Q: The target is a DUF2288 domain-containing protein from an unclassified Cyanobacterium, with the sequence MSDLKTQLQEQIAEIDWKDLIPHAQRDVIIVVHDNLDLIEVANAIALNDTKTIENLISEQLIQKPNTEQLSQWNSQPTTQFQTVIVQPFVLIKNCQ

The starting binder is a nanobody, numbered sequentially rather than by an antibody scheme: EVQLVESGGGLVQAGGSLRLSCVASGINSILKYAAWYRQPPGNERDWVATIDILSTSYADSVKGRFTVSRDNAKNTLYLQMNSLEPEDTATYYCWDAQYEIWGQGTLVTVSS

Predicted structure:
Amino acid sequence: MSDLKTQLQEQIAEIDWKDLIPHAQRDVIIVVHDNLDLIEVANAIALNDTKTIENLISEQLIQKPNTEQLSQWNSQPTTQFQTVIVQPFVLIKNCQ
Amino acid sequence: EVQLVESGGGLVQAGGSLRLSCVASGINSILKYAAWYRQPPGNERDWVATIDILSTSYADSVKGRFTVSRDNAKNTLYLQMNSLEPEDTATYYCWDAQYEIWGQGTLVTVSS
Repeated sequence: MSDLKTQLQEQIAEIDWKDLIPHAQRDVIIVVHDNLDLIEVANAIALNDTKTIENLISEQLIQKPNTEQLSQWNSQPTTQFQTVIVQPFVLIKNCQ
Repeated sequence: EVQLVESGGGLVQAGGSLRLSCVASGINSILKYAAWYRQPPGNERDWVATIDILSTSYADSVKGRFTVSRDNAKNTLYLQMNSLEPEDTATYYCWDAQYEIWGQGTLVTVSS
């Protein structure tokens, strides 16, 4: 069995918003709350951990981008995010 | 091998209801990003509804009448179709974004 967390960790990149716009247009971006570990969230989604996913959703710890976020990021397209792909989703988290 | 199998189609009178099912088999994975499409006789395949882990969306022609839902324990996607109209007559297909696969379809015929 491959170590999924290690594979996800190797995939992490810091990506400018301008390069994430195509993913936003396809409605596949998931915004991860700043206090969460991006790899732990990605791992839960990849493994289909429905209890964890449902809890994250109910506590609003993962969300689709809202209109205000998109407006801000479009006006500052060099804003960077930690990014990991869990097909078909692209998970992003603020770098700071 | 991942397969999608639709069921629940049939003949129904206008104003009636049907519930379609789409069962995913071959892996122990939920339908994370899935959709219903339909192909009316002699026409192209049209998008009907999408469900992902965070949201649902619907074509304007079905809003308020159709509801998409998911049962994660059964790896099953549902389409509840209420207030059916003859224009809803079509073969209905389930589609999964992760694997980019289609089901074989289930025929819905709505008679006046």

Where do they meet?

A: Every structure and outcome here is a model's prediction, not a measurement. The binder's CDR2 lies against a hydrophobic patch that includes target Ile30, Ile57 and Ile62, with Lys64 and Asp27 nearby. CDR1 reaches target Val28, Asn48, Pro88 and Phe89, and CDR3 also meets Pro88.

Q: Taking the best design so far as the reference, would a variant with binder Ile30 changed to Leu bind better or worse?

A: Neither; predicted binding is about the same, so Ile30 stays. It rests against target Asn48, whereas Leu finds no lasting contact. A new hydrogen bond from binder Lys32 to the backbone of target Ile45 may compensate.

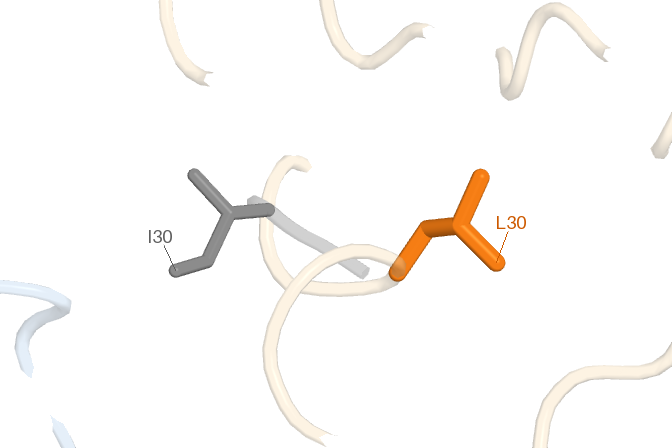
Ile30 to Leu, with no target residue near enough to draw; close-ups show old side chains gray, new ones orange and target residues blue. These views use one predicted model apiece and draw its polar contacts as dashes; the discussion ignores those that don't recur across predictions.

Q: How does Asp52 to Ser change binding?

A: It sharply erodes predicted binding, and the variant cannot be placed reliably. Asp52, though near the target's negative Asp27, forms a salt bridge with Lys64 and touches Phe89. Neutral Ser cannot form that bridge, which may explain the loss.

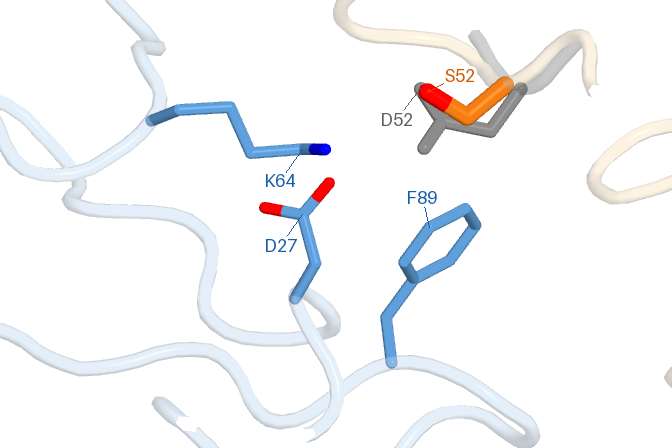
Asp52 to Ser, overlaid on the reference pose beside target Asp27, Lys64 and Phe89.

Q: Might Asp52 to Glu with Leu54 to Asp bind more poorly?

A: Yes, far poorer binding is expected, with no dependable pose. Glu keeps the charge but lengthens the reach toward target Lys64. Asp puts a charge where Leu54 nestles among target Ile30, Ile57, Ile62, Gln63 and Lys64. Either could be responsible.

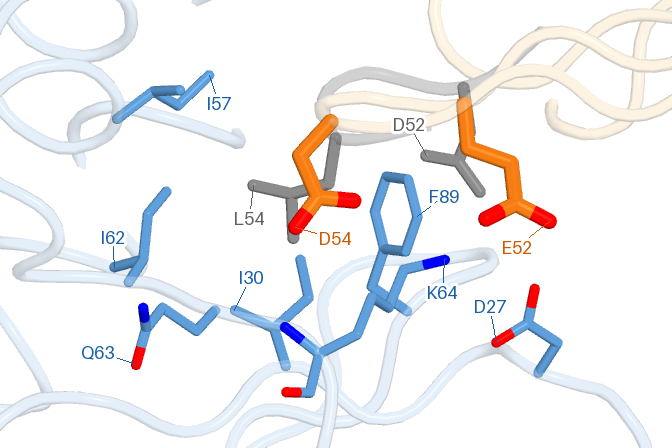
Asp52 to Glu and Leu54 to Asp, overlaid on the reference pose near target Asp27, Ile30, Ile57, Ile62 and Lys64.

Q: What's the verdict on Leu54 to Tyr?

A: Unfavorable, with weaker predicted binding. The pose is uncertain, so I can only infer that Tyr's size or its polar hydroxyl suits the largely hydrophobic patch less well than Leu.

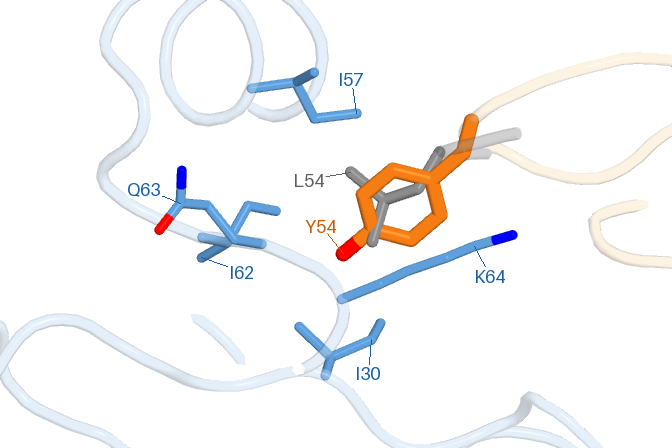
Leu54 to Tyr beside target Ile30, Ile57, Ile62, Gln63 and Lys64.

Q: Does Leu54 to Phe bind better or worse than the reference?

A: Better; predicted binding improves, and this becomes the reference. Phe meets the same target residues as Leu, probably covering them more fully, which points to the hydroxyl as Tyr's problem. Binder Ile53 trades target Ile30 for target Ile53. The gain comes despite binder Ser55 losing its hydrogen bond to Lys64 and Asp52 leaving Phe89.

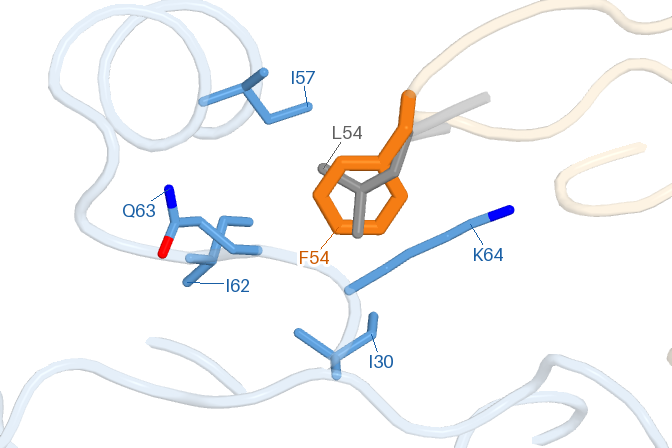
Leu54 to Phe beside target Ile30, Ile57, Ile62, Gln63 and Lys64.

Q: What do Phe54 to Tyr and Ala97 to Trp do together?

A: They greatly weaken predicted binding, leaving no trustworthy pose. The hydroxyl returns to the hydrophobic patch, and a bulky ring replaces the small CDR3 methyl lying against target Pro88. Tyr already fared poorly alone, so Trp's share is unclear.

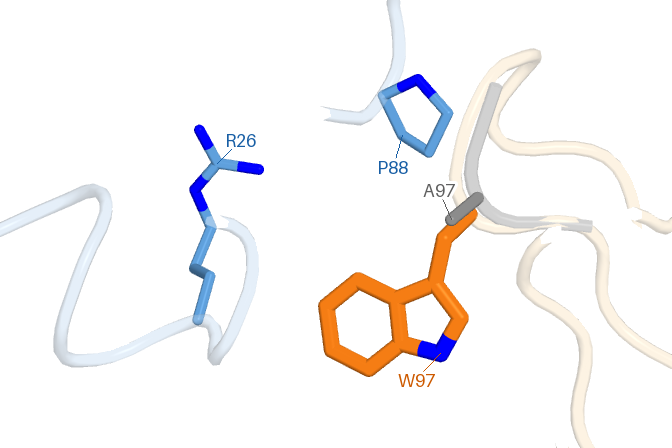
Ala97 to Trp, overlaid on the reference pose near target Arg26 and Pro88.

Q: Should I expect poorer binding from Ile53 to Phe with Gln98 to Tyr?

A: Yes, much poorer binding is predicted. Phe keeps target Ile53 and Phe89 but loses Ile57. Gln98 leans on target Gln87, while Tyr only grazes it and Ala46. Binder Lys32 also shifts from Ile45 and Phe89 to Asn48, suggesting that one or both rings disturb the fit.

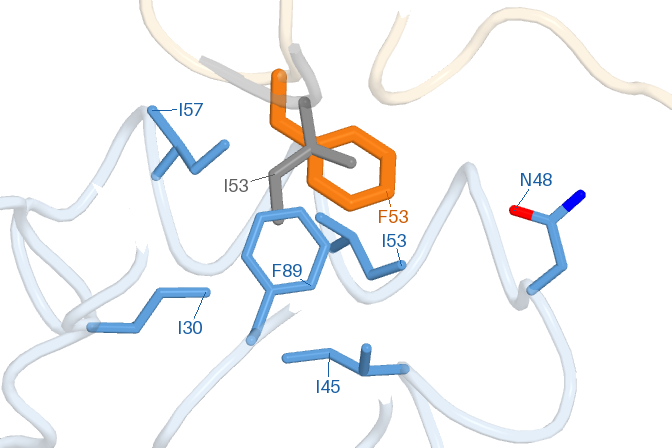
Ile53 to Phe among target Ile45, Ile53, Ile57 and Phe89.

Q: And the verdict on Lys32 to Phe, in CDR1?

A: Strongly unfavorable in the predictions. Phe retains Lys32's contacts with target Ile45 and Phe89 and adds Asn48 and Thr50, so the contacts don't explain the drop. Perhaps this partly polar spot prefers a flexible chain with a charged tip.

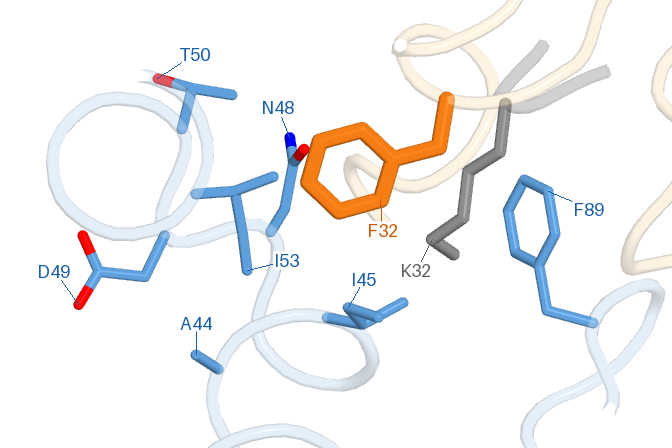
Lys32 to Phe near target Ile45, Asn48, Thr50 and Phe89.

Q: Would Tyr33 to Trp with Phe54 to Ile be better or worse?

A: Far worse; predicted binding drops steeply. Trp holds target Pro88 and Phe89 but loses Val28, and Ile no longer reaches Ile62. Binder Asp52 regains Phe89, and binder Ile53 regains target Ile30 and Ile45, apparently without making up the loss. Neither substitution can be singled out.

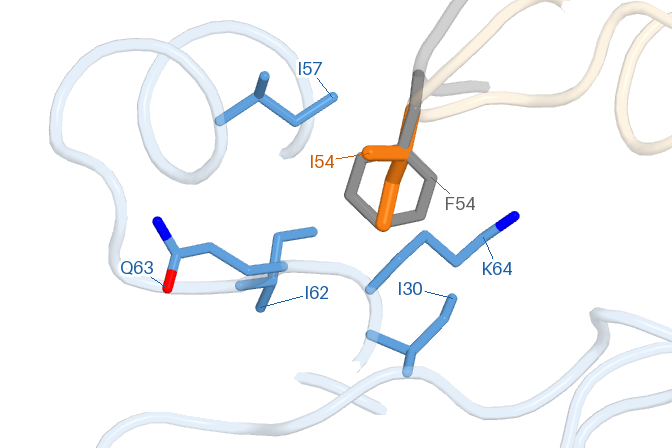
Phe54 to Ile beside target Ile30, Ile57, Ile62, Gln63 and Lys64.

Q: Explain briefly how Asp52 to Glu with Phe54 to Ser affects binding.

A: Predicted binding erodes badly, and no convincing pose emerges. Small, polar Ser probably leaves the target's isoleucines uncovered, and Glu may misalign the salt bridge to Lys64. Glu52 again arrives with a change at 54, so its own effect is unknown.

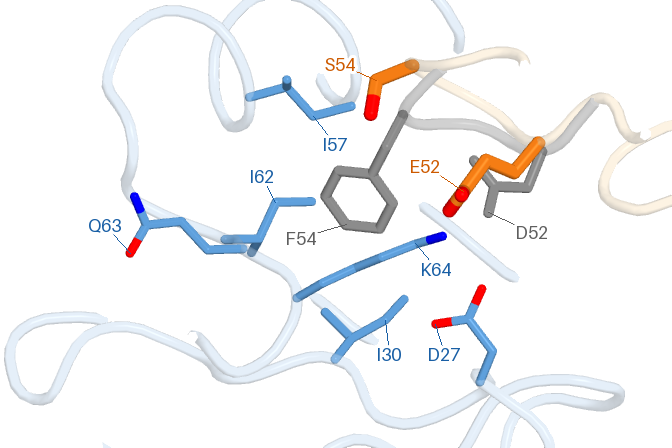
Asp52 to Glu and Phe54 to Ser, overlaid on the reference pose near target Asp27, Ile30, Ile57, Ile62 and Lys64.

Q: Might Ile30 to Gly with Ile53 to Leu bind more poorly?

A: No; it should bind better, and both carry into the new reference. Binder Ile30 has no stable contact by now, and Gly just brushes target Asn48. Leu53 keeps Phe89 while exchanging target Ile53 and Ile57 for Ile45. A more flexible CDR1 or a better-shaped hydrophobic side chain could account for the gain.

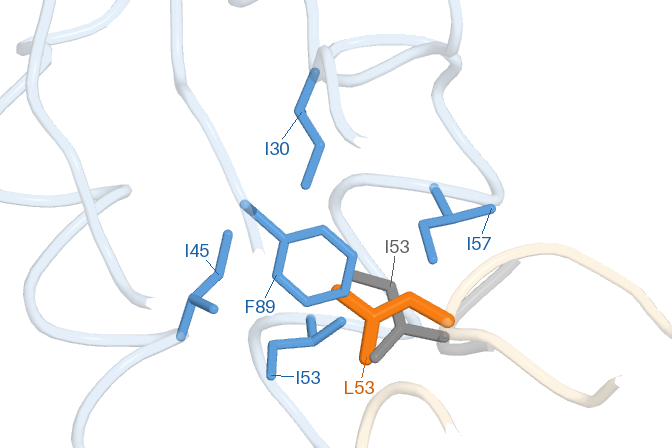
Ile53 to Leu among target Ile30, Ile45, Ile53, Ile57 and Phe89.

Q: What's the verdict on Gly30 to Phe with Ala97 to Ser?

A: Very unfavorable: predicted binding is much weaker and the pose unreliable. Phe might crowd the loop near target Asn48, or Ser's hydroxyl might sit poorly against the nonpolar ring of Pro88.

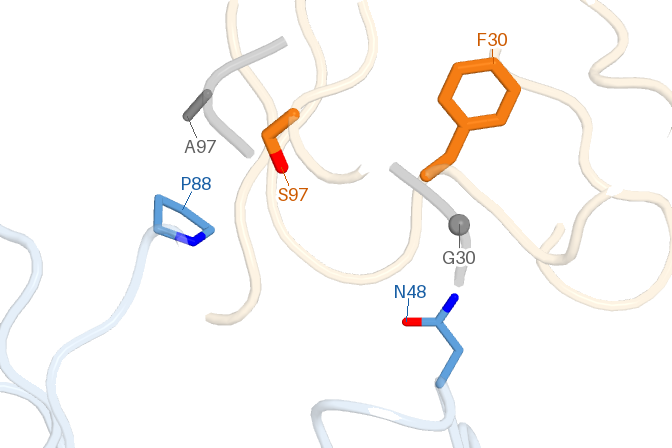
Gly30 to Phe and Ala97 to Ser beside target Asn48 and Pro88.

Q: Is Ser29 to Val with Gly30 to Ala better or worse?

A: Neither; computed binding is similar, and the reference stands. Ser29's backbone hydrogen bond to target Asn48 disappears with Val, while Ala settles against Asn48 more firmly than Gly. The two effects may cancel.

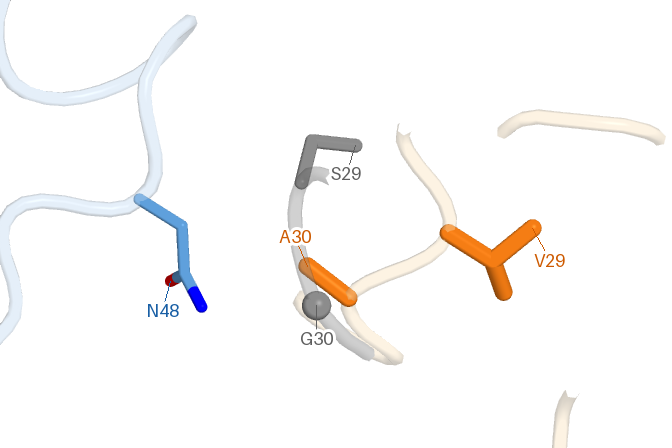
Ser29 to Val and Gly30 to Ala near target Asn48, with the reference overlaid on the new pose.

Q: How do Tyr33 to Asn and Ala97 to Asn change things?

A: They cut predicted binding severely. Tyr33 hydrogen-bonds to the backbone of target Arg26 and lies against Val28, Pro88 and Phe89; the shorter Asn keeps only Pro88 and Phe89. Asn97 still meets Pro88, but with a polar side chain. Both substitutions may contribute.

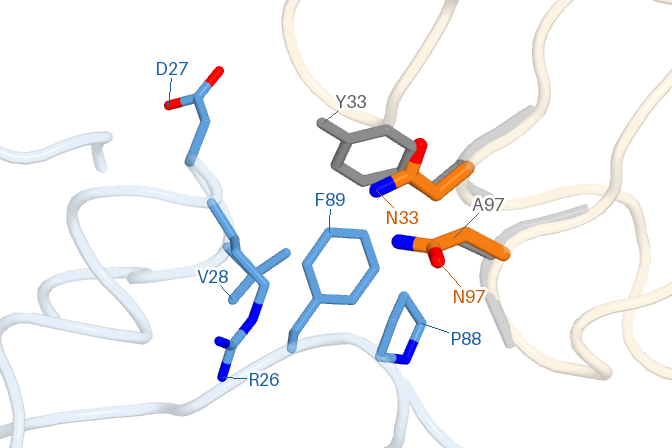
Tyr33 to Asn and Ala97 to Asn near target Arg26, Val28, Pro88 and Phe89.

Q: Could Ala97 to Thr with Gln98 to Gly bind more poorly?

A: Yes, poorer binding is expected. Snug contacts with target Pro88 and Gln87 become glancing ones, with Thr also skimming Arg26, and binder Tyr33 loses its hydrogen bond there. CDR3 seems to loosen, despite a new contact between binder framework Asn72 and target Asn48.

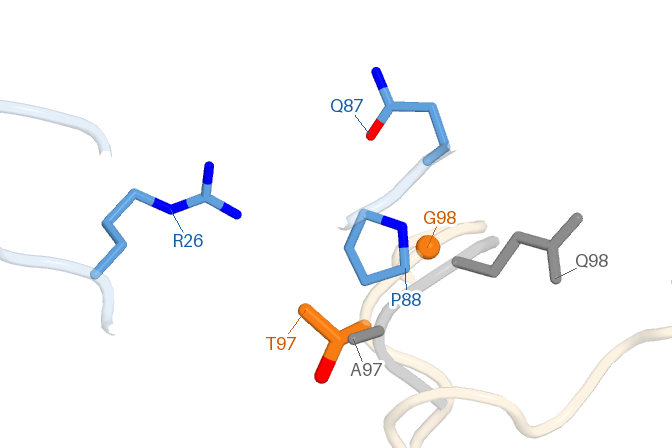
Ala97 to Thr and Gln98 to Gly near target Arg26, Gln87 and Pro88.

Q: What's the verdict on Tyr33 to Arg with Ser55 to Glu?

A: Favorable: predicted binding improves, and both are kept. Arg preserves Tyr's contacts and adds a salt bridge and backbone hydrogen bond with target Asp27. Ser55 hardly reaches target Lys64, but Glu lies against it and forms a salt bridge. Binder Lys32 also gains a hydrogen bond to the backbone of target Ala46. Arg sits near Lys64 and Glu near Asp27, but the opposite-charge pairings presumably outweigh those repulsions. The credit cannot be divided between them.

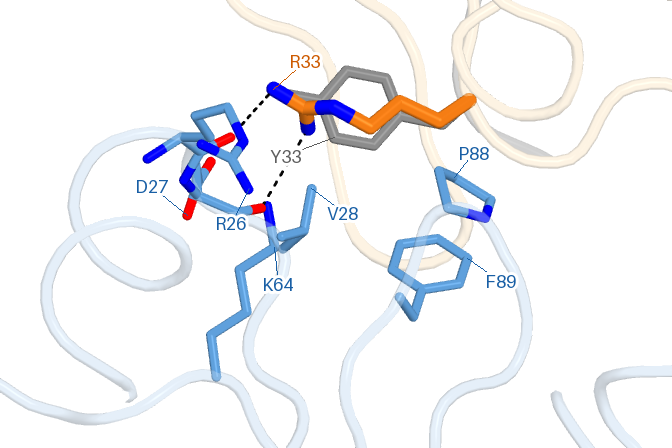
Tyr33 to Arg among target Arg26, Asp27, Val28, Lys64, Pro88 and Phe89.

Q: Which design is best overall?

A: That last variant, carrying Gly30, Arg33, Leu53, Phe54 and Glu55. It has a confidently modelled interface and is predicted to bind far better than the start: EVQLVESGGGLVQAGGSLRLSCVASGINSGLKRAAWYRQPPGNERDWVATIDLFETSYADSVKGRFTVSRDNAKNTLYLQMNSLEPEDTATYYCWDAQYEIWGQGTLVTVSS

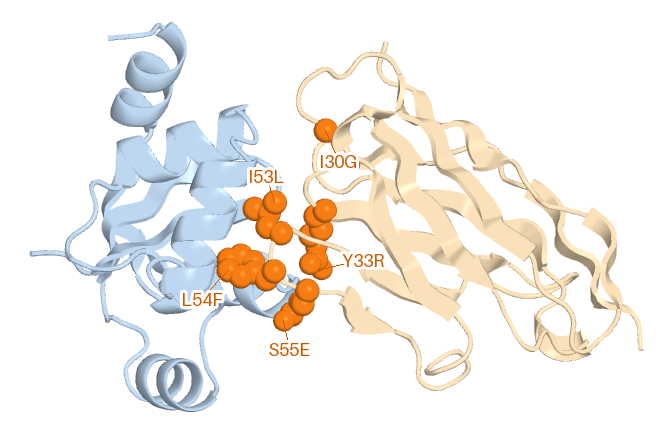
The final complex, target pale blue and binder pale orange, with side chains that differ from the start as orange spheres.

Q: So what does this target want from a binder?

A: The predictions favor hydrophobic packing bordered by matched charges. In CDR2, that means Phe54 on target Ile30, Ile57 and Ile62, aliphatic Leu53 against Phe89, and acidic Asp52 and Glu55 facing Lys64. In CDR1, they favor long, basic side chains: Lys32 along target Ile45 and Phe89, and Arg33 across Val28, Pro88 and Phe89 to Asp27. Binder position 30 accepts small or aliphatic residues, while CDR3 does best with Ala97 on Pro88 and Gln98 on Gln87.

The clearest substitutions to avoid are Ser at 52, Tyr at 54 and Phe at 32. With less certainty, because they come in pairs, the predictions also disfavor small or charged residues at 54, Trp or Asn at 33, Phe at 30 or 53, and anything larger or more polar than Ala at 97.